Engineer: The target is a bacterial plasmid stabilization system protein: MYNLIIRPRAEKHFAKLPQKLQERVLKGLRKLESDPFQAGLDIKKLAGTQRSYRLRISEIRVIYQLDTNSHQVSVEDIDFRRTTTY

The starting nanobody, numbered sequentially along its chain, is: QVQLQESGGGLVQAGGSLRLSCTVSGRIYVTDPIGWFRQAAGKGREFVAAMFWKVGVTYHTDSVKGRFTISKDSAKNTMYLQMNSLKPEDTAVYYCAHTDRFVLTLTESTADNWGQGTQVTVSS

A model of the two together, with the target as the first chain:
Amino acid sequence: MYNLIIRPRAEKHFAKLPQKLQERVLKGLRKLESDPFQAGLDIKKLAGTQRSYRLRISEIRVIYQLDTNSHQVSVEDIDFRRTTTY
Amino acid sequence: QVQLQESGGGLVQAGGSLRLSCTVSGRIYVTDPIGWFRQAAGKGREFVAAMFWKVGVTYHTDSVKGRFTISKDSAKNTMYLQMNSLKPEDTAVYYCAHTDRFVLTLTESTADNWGQGTQVTVSS
């Protein structure tokens, strides 16, 4: 089990989400806290970083850093996926 | 400040049911967990169940899974703990607790606000 910390930017964005998305995000974050390596989580490592990852929950992207030595997950951002394309 | 007051404790026979109430005064934010702990005589406080008040996401310890249900009534600003299939081992003082910190797991060390407690006694 990991210690999950939610950084101020992520907390601010979370508070503005619609309640249904807040519910889904909380459930996803609890799964991440329990086991960040469990199957069924939609996770990708972010290229060019050592310990940053993206968890997808519905239309929400969660950016976090994982420290396996200290058993810590630091949630850096919670925001809608970008859909800007040409 | 959030103020918490428990009620609904009492004496009940094993296999019985009891519903505890926790009346909340003050503002609880969407990021605030609130929940129940219990303390048996001569033991430390043990987590029972918690929820995120505004969202309604709940969680509980394994030993009460399927027997206890946490819920709320927003109109009455009251959190409940419905306790079914009670066992003598459930005998304890039950406390409601809250923190204004955004934590996913409410613990004794992260809880900042506590009620005075209500005694639940389960006789065999």

Analyst: Every structure and binding outcome here is a computational prediction, not a measurement.

Engineer: What does Phe102→Leu do in the nanobody's CDR3 loop?

Analyst: It is expected to hurt. Phe102 rests against the target's Ile6, Glu11, Phe14 and Leu26, a largely hydrophobic patch where strand meets helices. The mutant has no reliable binding pose, perhaps because leucine is too small to replace the ring.

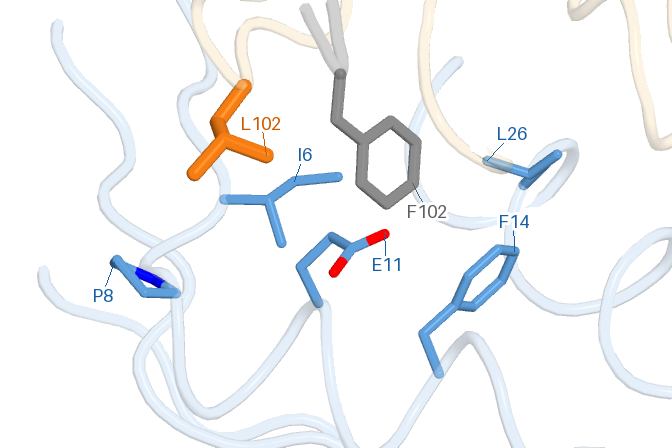
Phe102→Leu near target Ile6, Glu11, Phe14 and Leu26, with the old side chain gray, the new one orange and target residues blue. Here and below, any dashes link polar atoms that lie close in one sampled model; the text counts only contacts that most of the models share.

Engineer: And Val57→Glu, in CDR2?

Analyst: That mutant ranks lower. Val57 touches the target's Glu23 and Leu26, so glutamate would plausibly put a negative charge beside both another acid and a nonpolar side chain. Its actual contacts are too uncertain to describe.

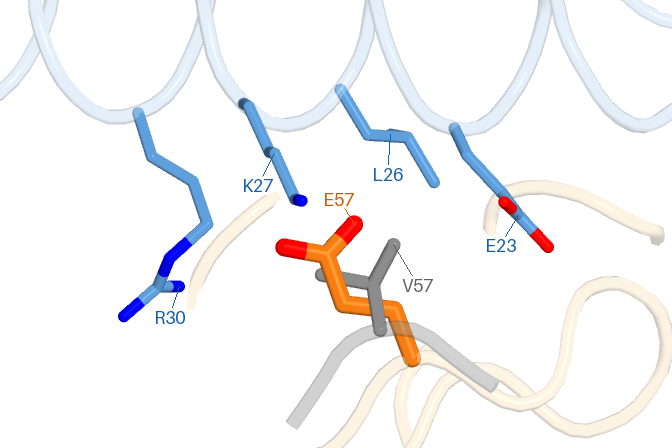
Val57→Glu with target Glu23, Leu26, Lys27 and Arg30.

Engineer: How does Phe102→Asn fare?

Analyst: It underperforms in silico, with no convincing placement on the target. Small, polar asparagine is probably a poor partner for the target's Ile6, Phe14 and Leu26, which the ring covers.

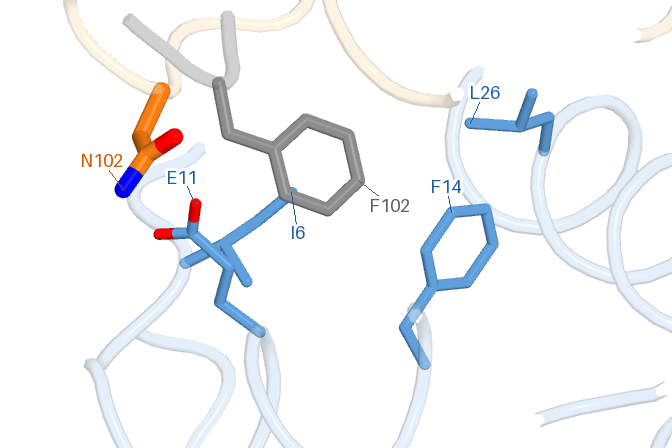
Phe102→Asn laid onto the earlier pose, beside target Ile6, Glu11, Phe14 and Leu26.

Engineer: What about Phe102→Tyr?

Analyst: It is predicted to be damaging, and the pose is again uncertain. Tyrosine keeps the ring but adds a hydroxyl, which may be hard to accommodate in that hydrophobic patch.

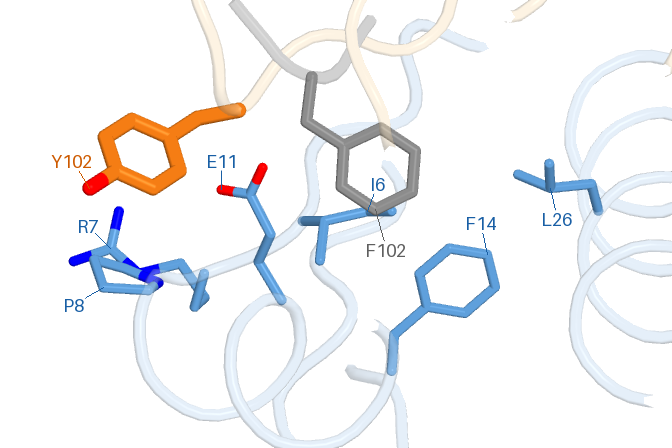
Phe102→Tyr among target Ile6, Pro8, Glu11, Phe14 and Leu26.

Engineer: What happens with Val55→Ile in CDR2?

Analyst: It is predicted to be tolerated, ranking about the same. Isoleucine keeps valine's contacts with target Gln22, Glu23 and Leu26, reaches Phe14 and adds a backbone hydrogen bond to Gln19. The binder's Thr31 also gains a hydrogen bond to target Glu11. These extra contacts bring no clear advantage, so the starting sequence remains the working design.

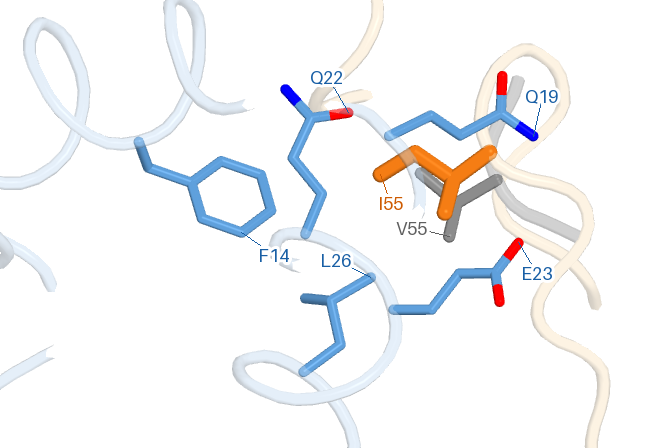
Val55→Ile with target Phe14, Gln19, Gln22, Glu23 and Leu26.

Engineer: Suppose Val30→Ile in CDR1 comes with Lys54→Leu and Val55→Leu in CDR2.

Analyst: The combination ranks lower. In the working design, Val30 touches target Ala15, Lys54 makes a backbone hydrogen bond to target Gln19, and Val55 lies against helical surface. The mutant cannot be placed reliably. Added bulk or the lost charge could matter, but no single mutation can be blamed.

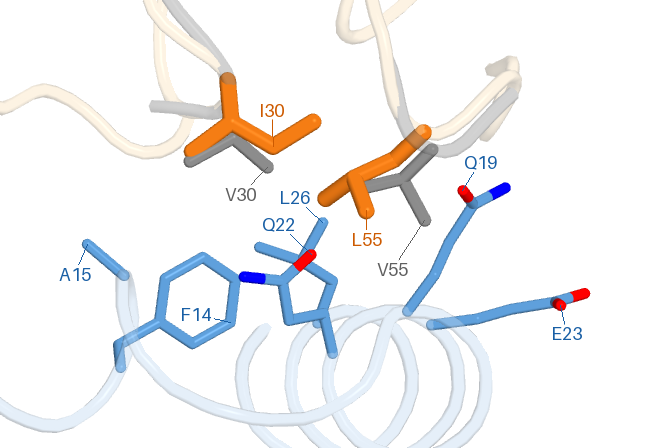
Val55→Leu and Val30→Ile laid onto the earlier pose, near target Ala15, Gln19, Gln22 and Leu26.

Engineer: And Tyr59→Phe in CDR2, with Phe102→Tyr and Thr105→Ser in CDR3?

Analyst: Together they are expected to hurt. Tyr59 normally leans on target Arg30 and Thr105 hydrogen-bonds to target Glu33, but the mutant yields no trustworthy pose. Phe102→Tyr underperforms alone and may be enough to explain this, leaving the other effects unresolved.

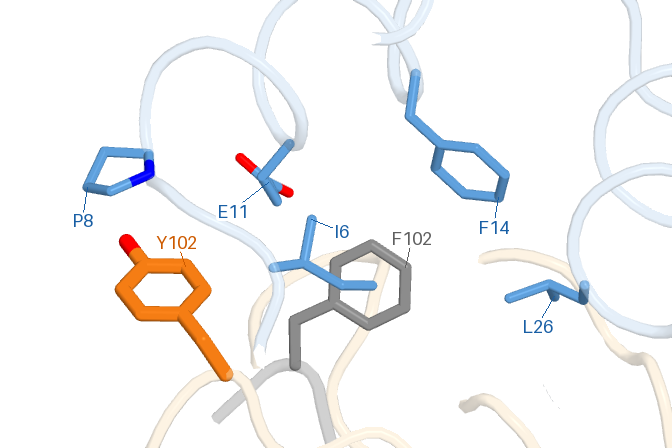
Phe102→Tyr in the triple mutant, with target Ile6, Glu11, Phe14 and Leu26.

Engineer: What does Pro33→Gln do in CDR1?

Analyst: It outperforms in silico and becomes the working design. Neither residue touches the target steadily, yet Val55 gains a backbone hydrogen bond to target Gln19, and Thr105 gains a hydrogen bond to target Arg30. Proline restricts the backbone, so replacing it may let the loops settle differently.

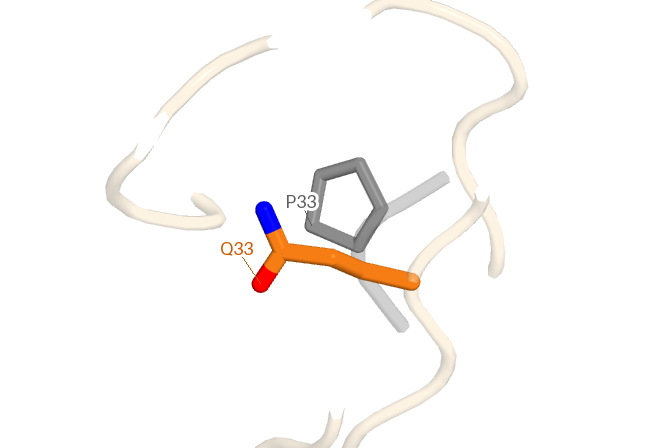
Pro33→Gln, with no target residue close enough to draw.

Engineer: And next door, Asp32→Glu?

Analyst: That ranks far higher and joins Gln33 in the working design. Neither acid makes steady target contact, but other residues adjust. Val30 gains target Phe14, and Lys54 recovers its backbone hydrogen bond to target Gln19. Val55 trades its own bond to Gln19 for packing and leaves target Gln22, while Leu104 loses a contact with target Glu33. The longer side chain may reshape CDR1, though these shifts do not readily explain so large a gain.

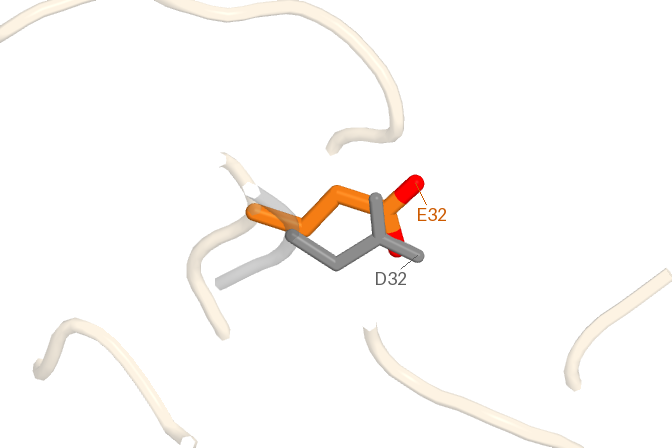
Asp32→Glu, with no target residue near enough to show.

Engineer: How about Thr105→Ser alone?

Analyst: The ranking is essentially unchanged, so threonine stays. Serine keeps the hydrogen bond to target Glu33 and loses the one to Arg30. Both side chains carry a hydroxyl, which suggests threonine's methyl group contributes little.

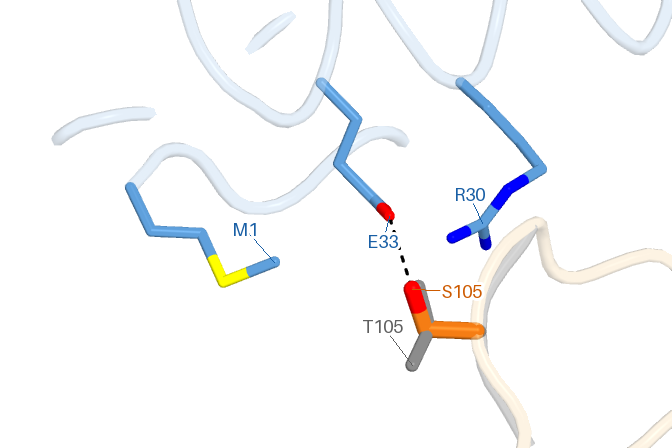
Thr105→Ser beside target Met1, Arg30 and Glu33.

Engineer: What if Asp100→Ser, Leu104→Ile and Thr105→Ser come together in CDR3?

Analyst: They are expected to help, and all three enter the working design. Ile104 keeps leucine's packing against target Leu4, Ile6, Leu29 and Arg30, plus the backbone hydrogen bond to Arg30, and adds contact with Glu33. Ser105 hydrogen-bonds to target Arg30 and Glu33, as threonine does, while position 100 still has no steady contact. Since Thr105→Ser alone is neutral, isoleucine's shape or the removal of Asp100's charge may be responsible, but neither is isolated.

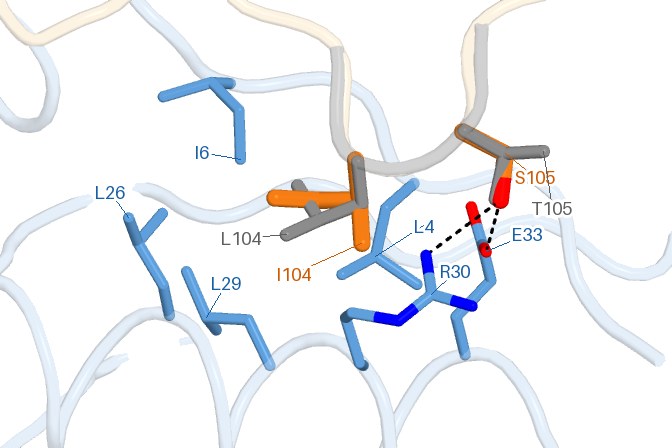
Leu104→Ile and Thr105→Ser with target Leu4, Ile6, Leu29, Arg30 and Glu33.

Engineer: What comes of Phe52→Val in CDR2?

Analyst: It is predicted to be severely damaging. Valine still touches target Leu26, as phenylalanine does, but Val30 loses target Phe14 and Val57 loses target Lys27. Val55 shifts from target Gln19 to Gln22 and Glu23, and Thr31 gains a hydrogen bond to target Glu11. The large ring may brace the surrounding loops as well as touching the target.

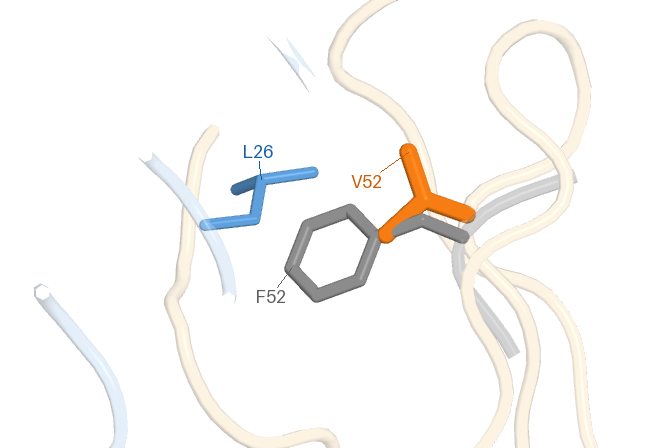
Phe52→Val next to target Leu26.

Engineer: And Ile34→Leu in CDR1, with Ser109→Ala and Asp112→Thr in CDR3?

Analyst: This mutant ranks about level with the working design and is not carried forward. None of these positions contacts the target steadily before or after, which is consistent with the small effect.

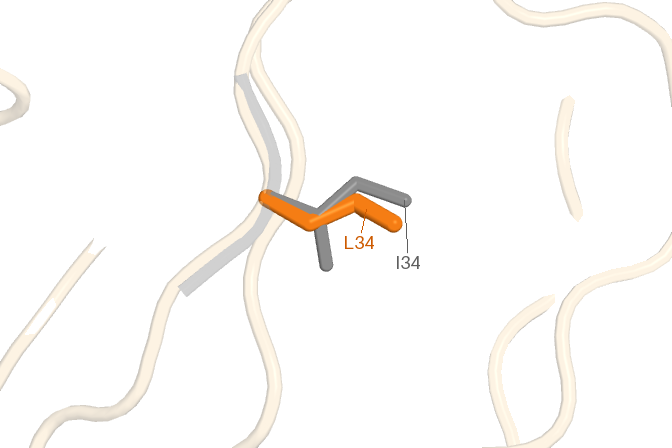
Ile34→Leu, with no target residue within drawing distance.

Engineer: How do Phe52→Val, Phe102→Asn and Ser105→Val fare together?

Analyst: They underperform badly in silico, leaving no dependable pose. The mutant lacks both rings that meet target Leu26, as well as the hydroxyl facing target Arg30 and Glu33. Each ring replacement ranks lower alone, so this says little about Ser105→Val itself.

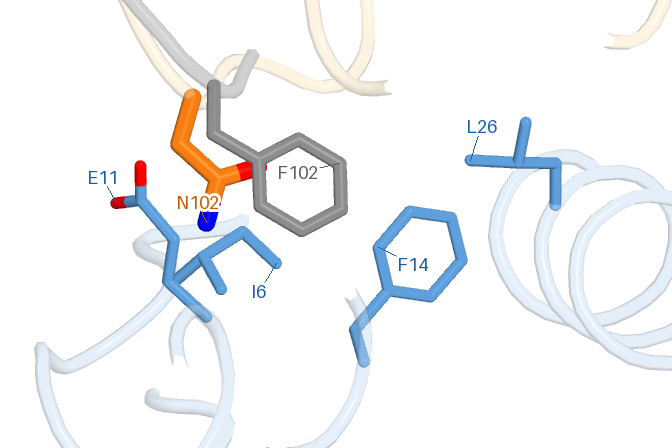
Phe102→Asn laid onto the earlier pose, among target Ile6, Glu11, Phe14 and Leu26.

Engineer: What does Phe102→Tyr do in the current working design?

Analyst: It ranks lower. Tyrosine keeps target Ile6 and Glu11, adds Pro8 and forms a backbone-to-backbone hydrogen bond with Ile6, but loses Phe14 and Leu26. Ile104 also loses target Ile6 and its backbone bond to Arg30. New contacts, including Thr31 with target Glu11 and Phe52 with target Arg30, apparently do not compensate. The hydroxyl may steer the ring away from the hydrophobic patch.

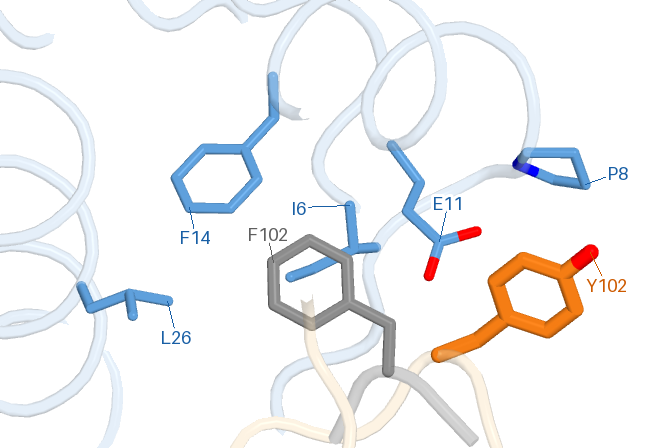
Phe102→Tyr with target Ile6, Pro8 and Glu11.

Engineer: And Ile104→Tyr?

Analyst: That is expected to hurt. The nanobody adopts a different pose, with Tyr104 against target Gln19 and Glu23 and hydrogen-bonded to Gln22. Isoleucine's site, around target Leu4, Ile6 and Leu29, probably cannot accommodate the larger, more polar side chain.

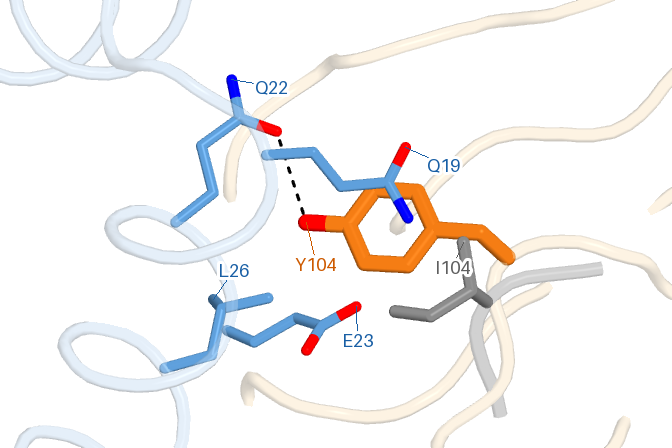
Ile104→Tyr with the old binder laid onto the new pose, near target Gln19, Gln22, Glu23 and Leu26.

Engineer: What about Phe52→Leu?

Analyst: It ranks far lower, and no credible pose shows whether the contact with target Leu26 survives. Leucine and valine are both nonpolar, so the size or flatness of phenylalanine seems to matter beyond hydrophobicity.

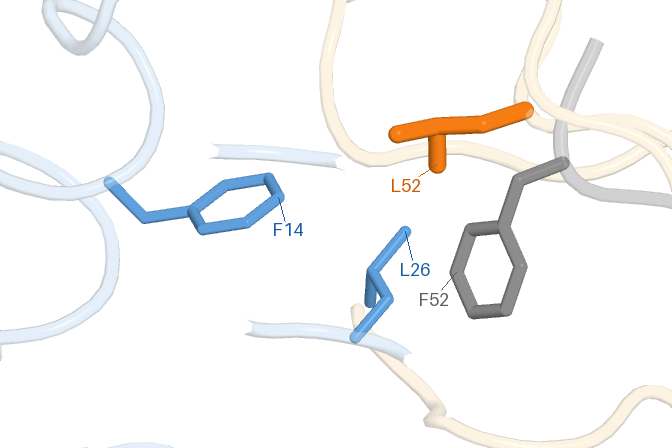
Phe52→Leu beside target Phe14 and Leu26.

Engineer: Which design is best overall?

Analyst: The one carrying Asp32→Glu, Pro33→Gln, Asp100→Ser, Leu104→Ile and Thr105→Ser. It ranks far higher than the start and has a confidently predicted interface.

Its sequence is: QVQLQESGGGLVQAGGSLRLSCTVSGRIYVTEQIGWFRQAAGKGREFVAAMFWKVGVTYHTDSVKGRFTISKDSAKNTMYLQMNSLKPEDTAVYYCAHTSRFVISLTESTADNWGQGTQVTVSS

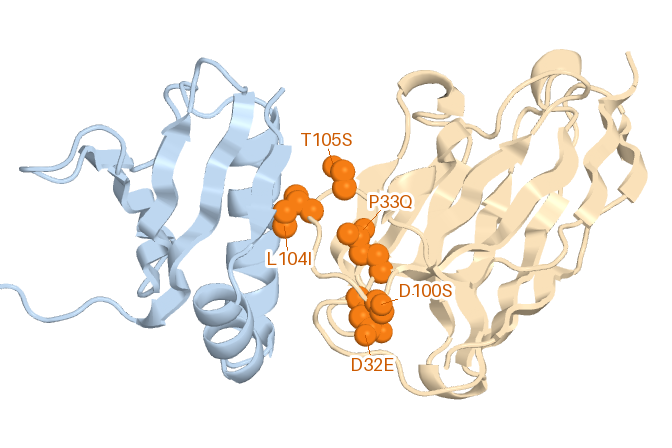
The whole final complex, with the target pale blue, the binder pale orange and side chains that differ from the start as orange spheres.

Engineer: So what does this target want from a binder?

Analyst: The predictions favor a hydrophobic center with polar contacts around it. The binder's Phe102 covers target Ile6, Glu11, Phe14 and Leu26, and its Phe52 also meets Leu26. Position 104 suits a branched aliphatic side chain against target Leu4, Ile6 and Leu29, while serine or threonine at 105 hydrogen-bonds to target Arg30 and Glu33.

Around these, the binder's Val30, Thr31, Val55, Val57 and Tyr59 lie against the target's helices, with isoleucine tolerated at 55, and Lys54 supplies a backbone hydrogen bond to target Gln19. In CDR1, Glu32 and Gln33 are favored despite making no steady contact, possibly through loop shape.

The predictions argue against shrinking either phenylalanine, putting tyrosine at 102 or 104, or placing glutamate at 57 beside the target's Glu23.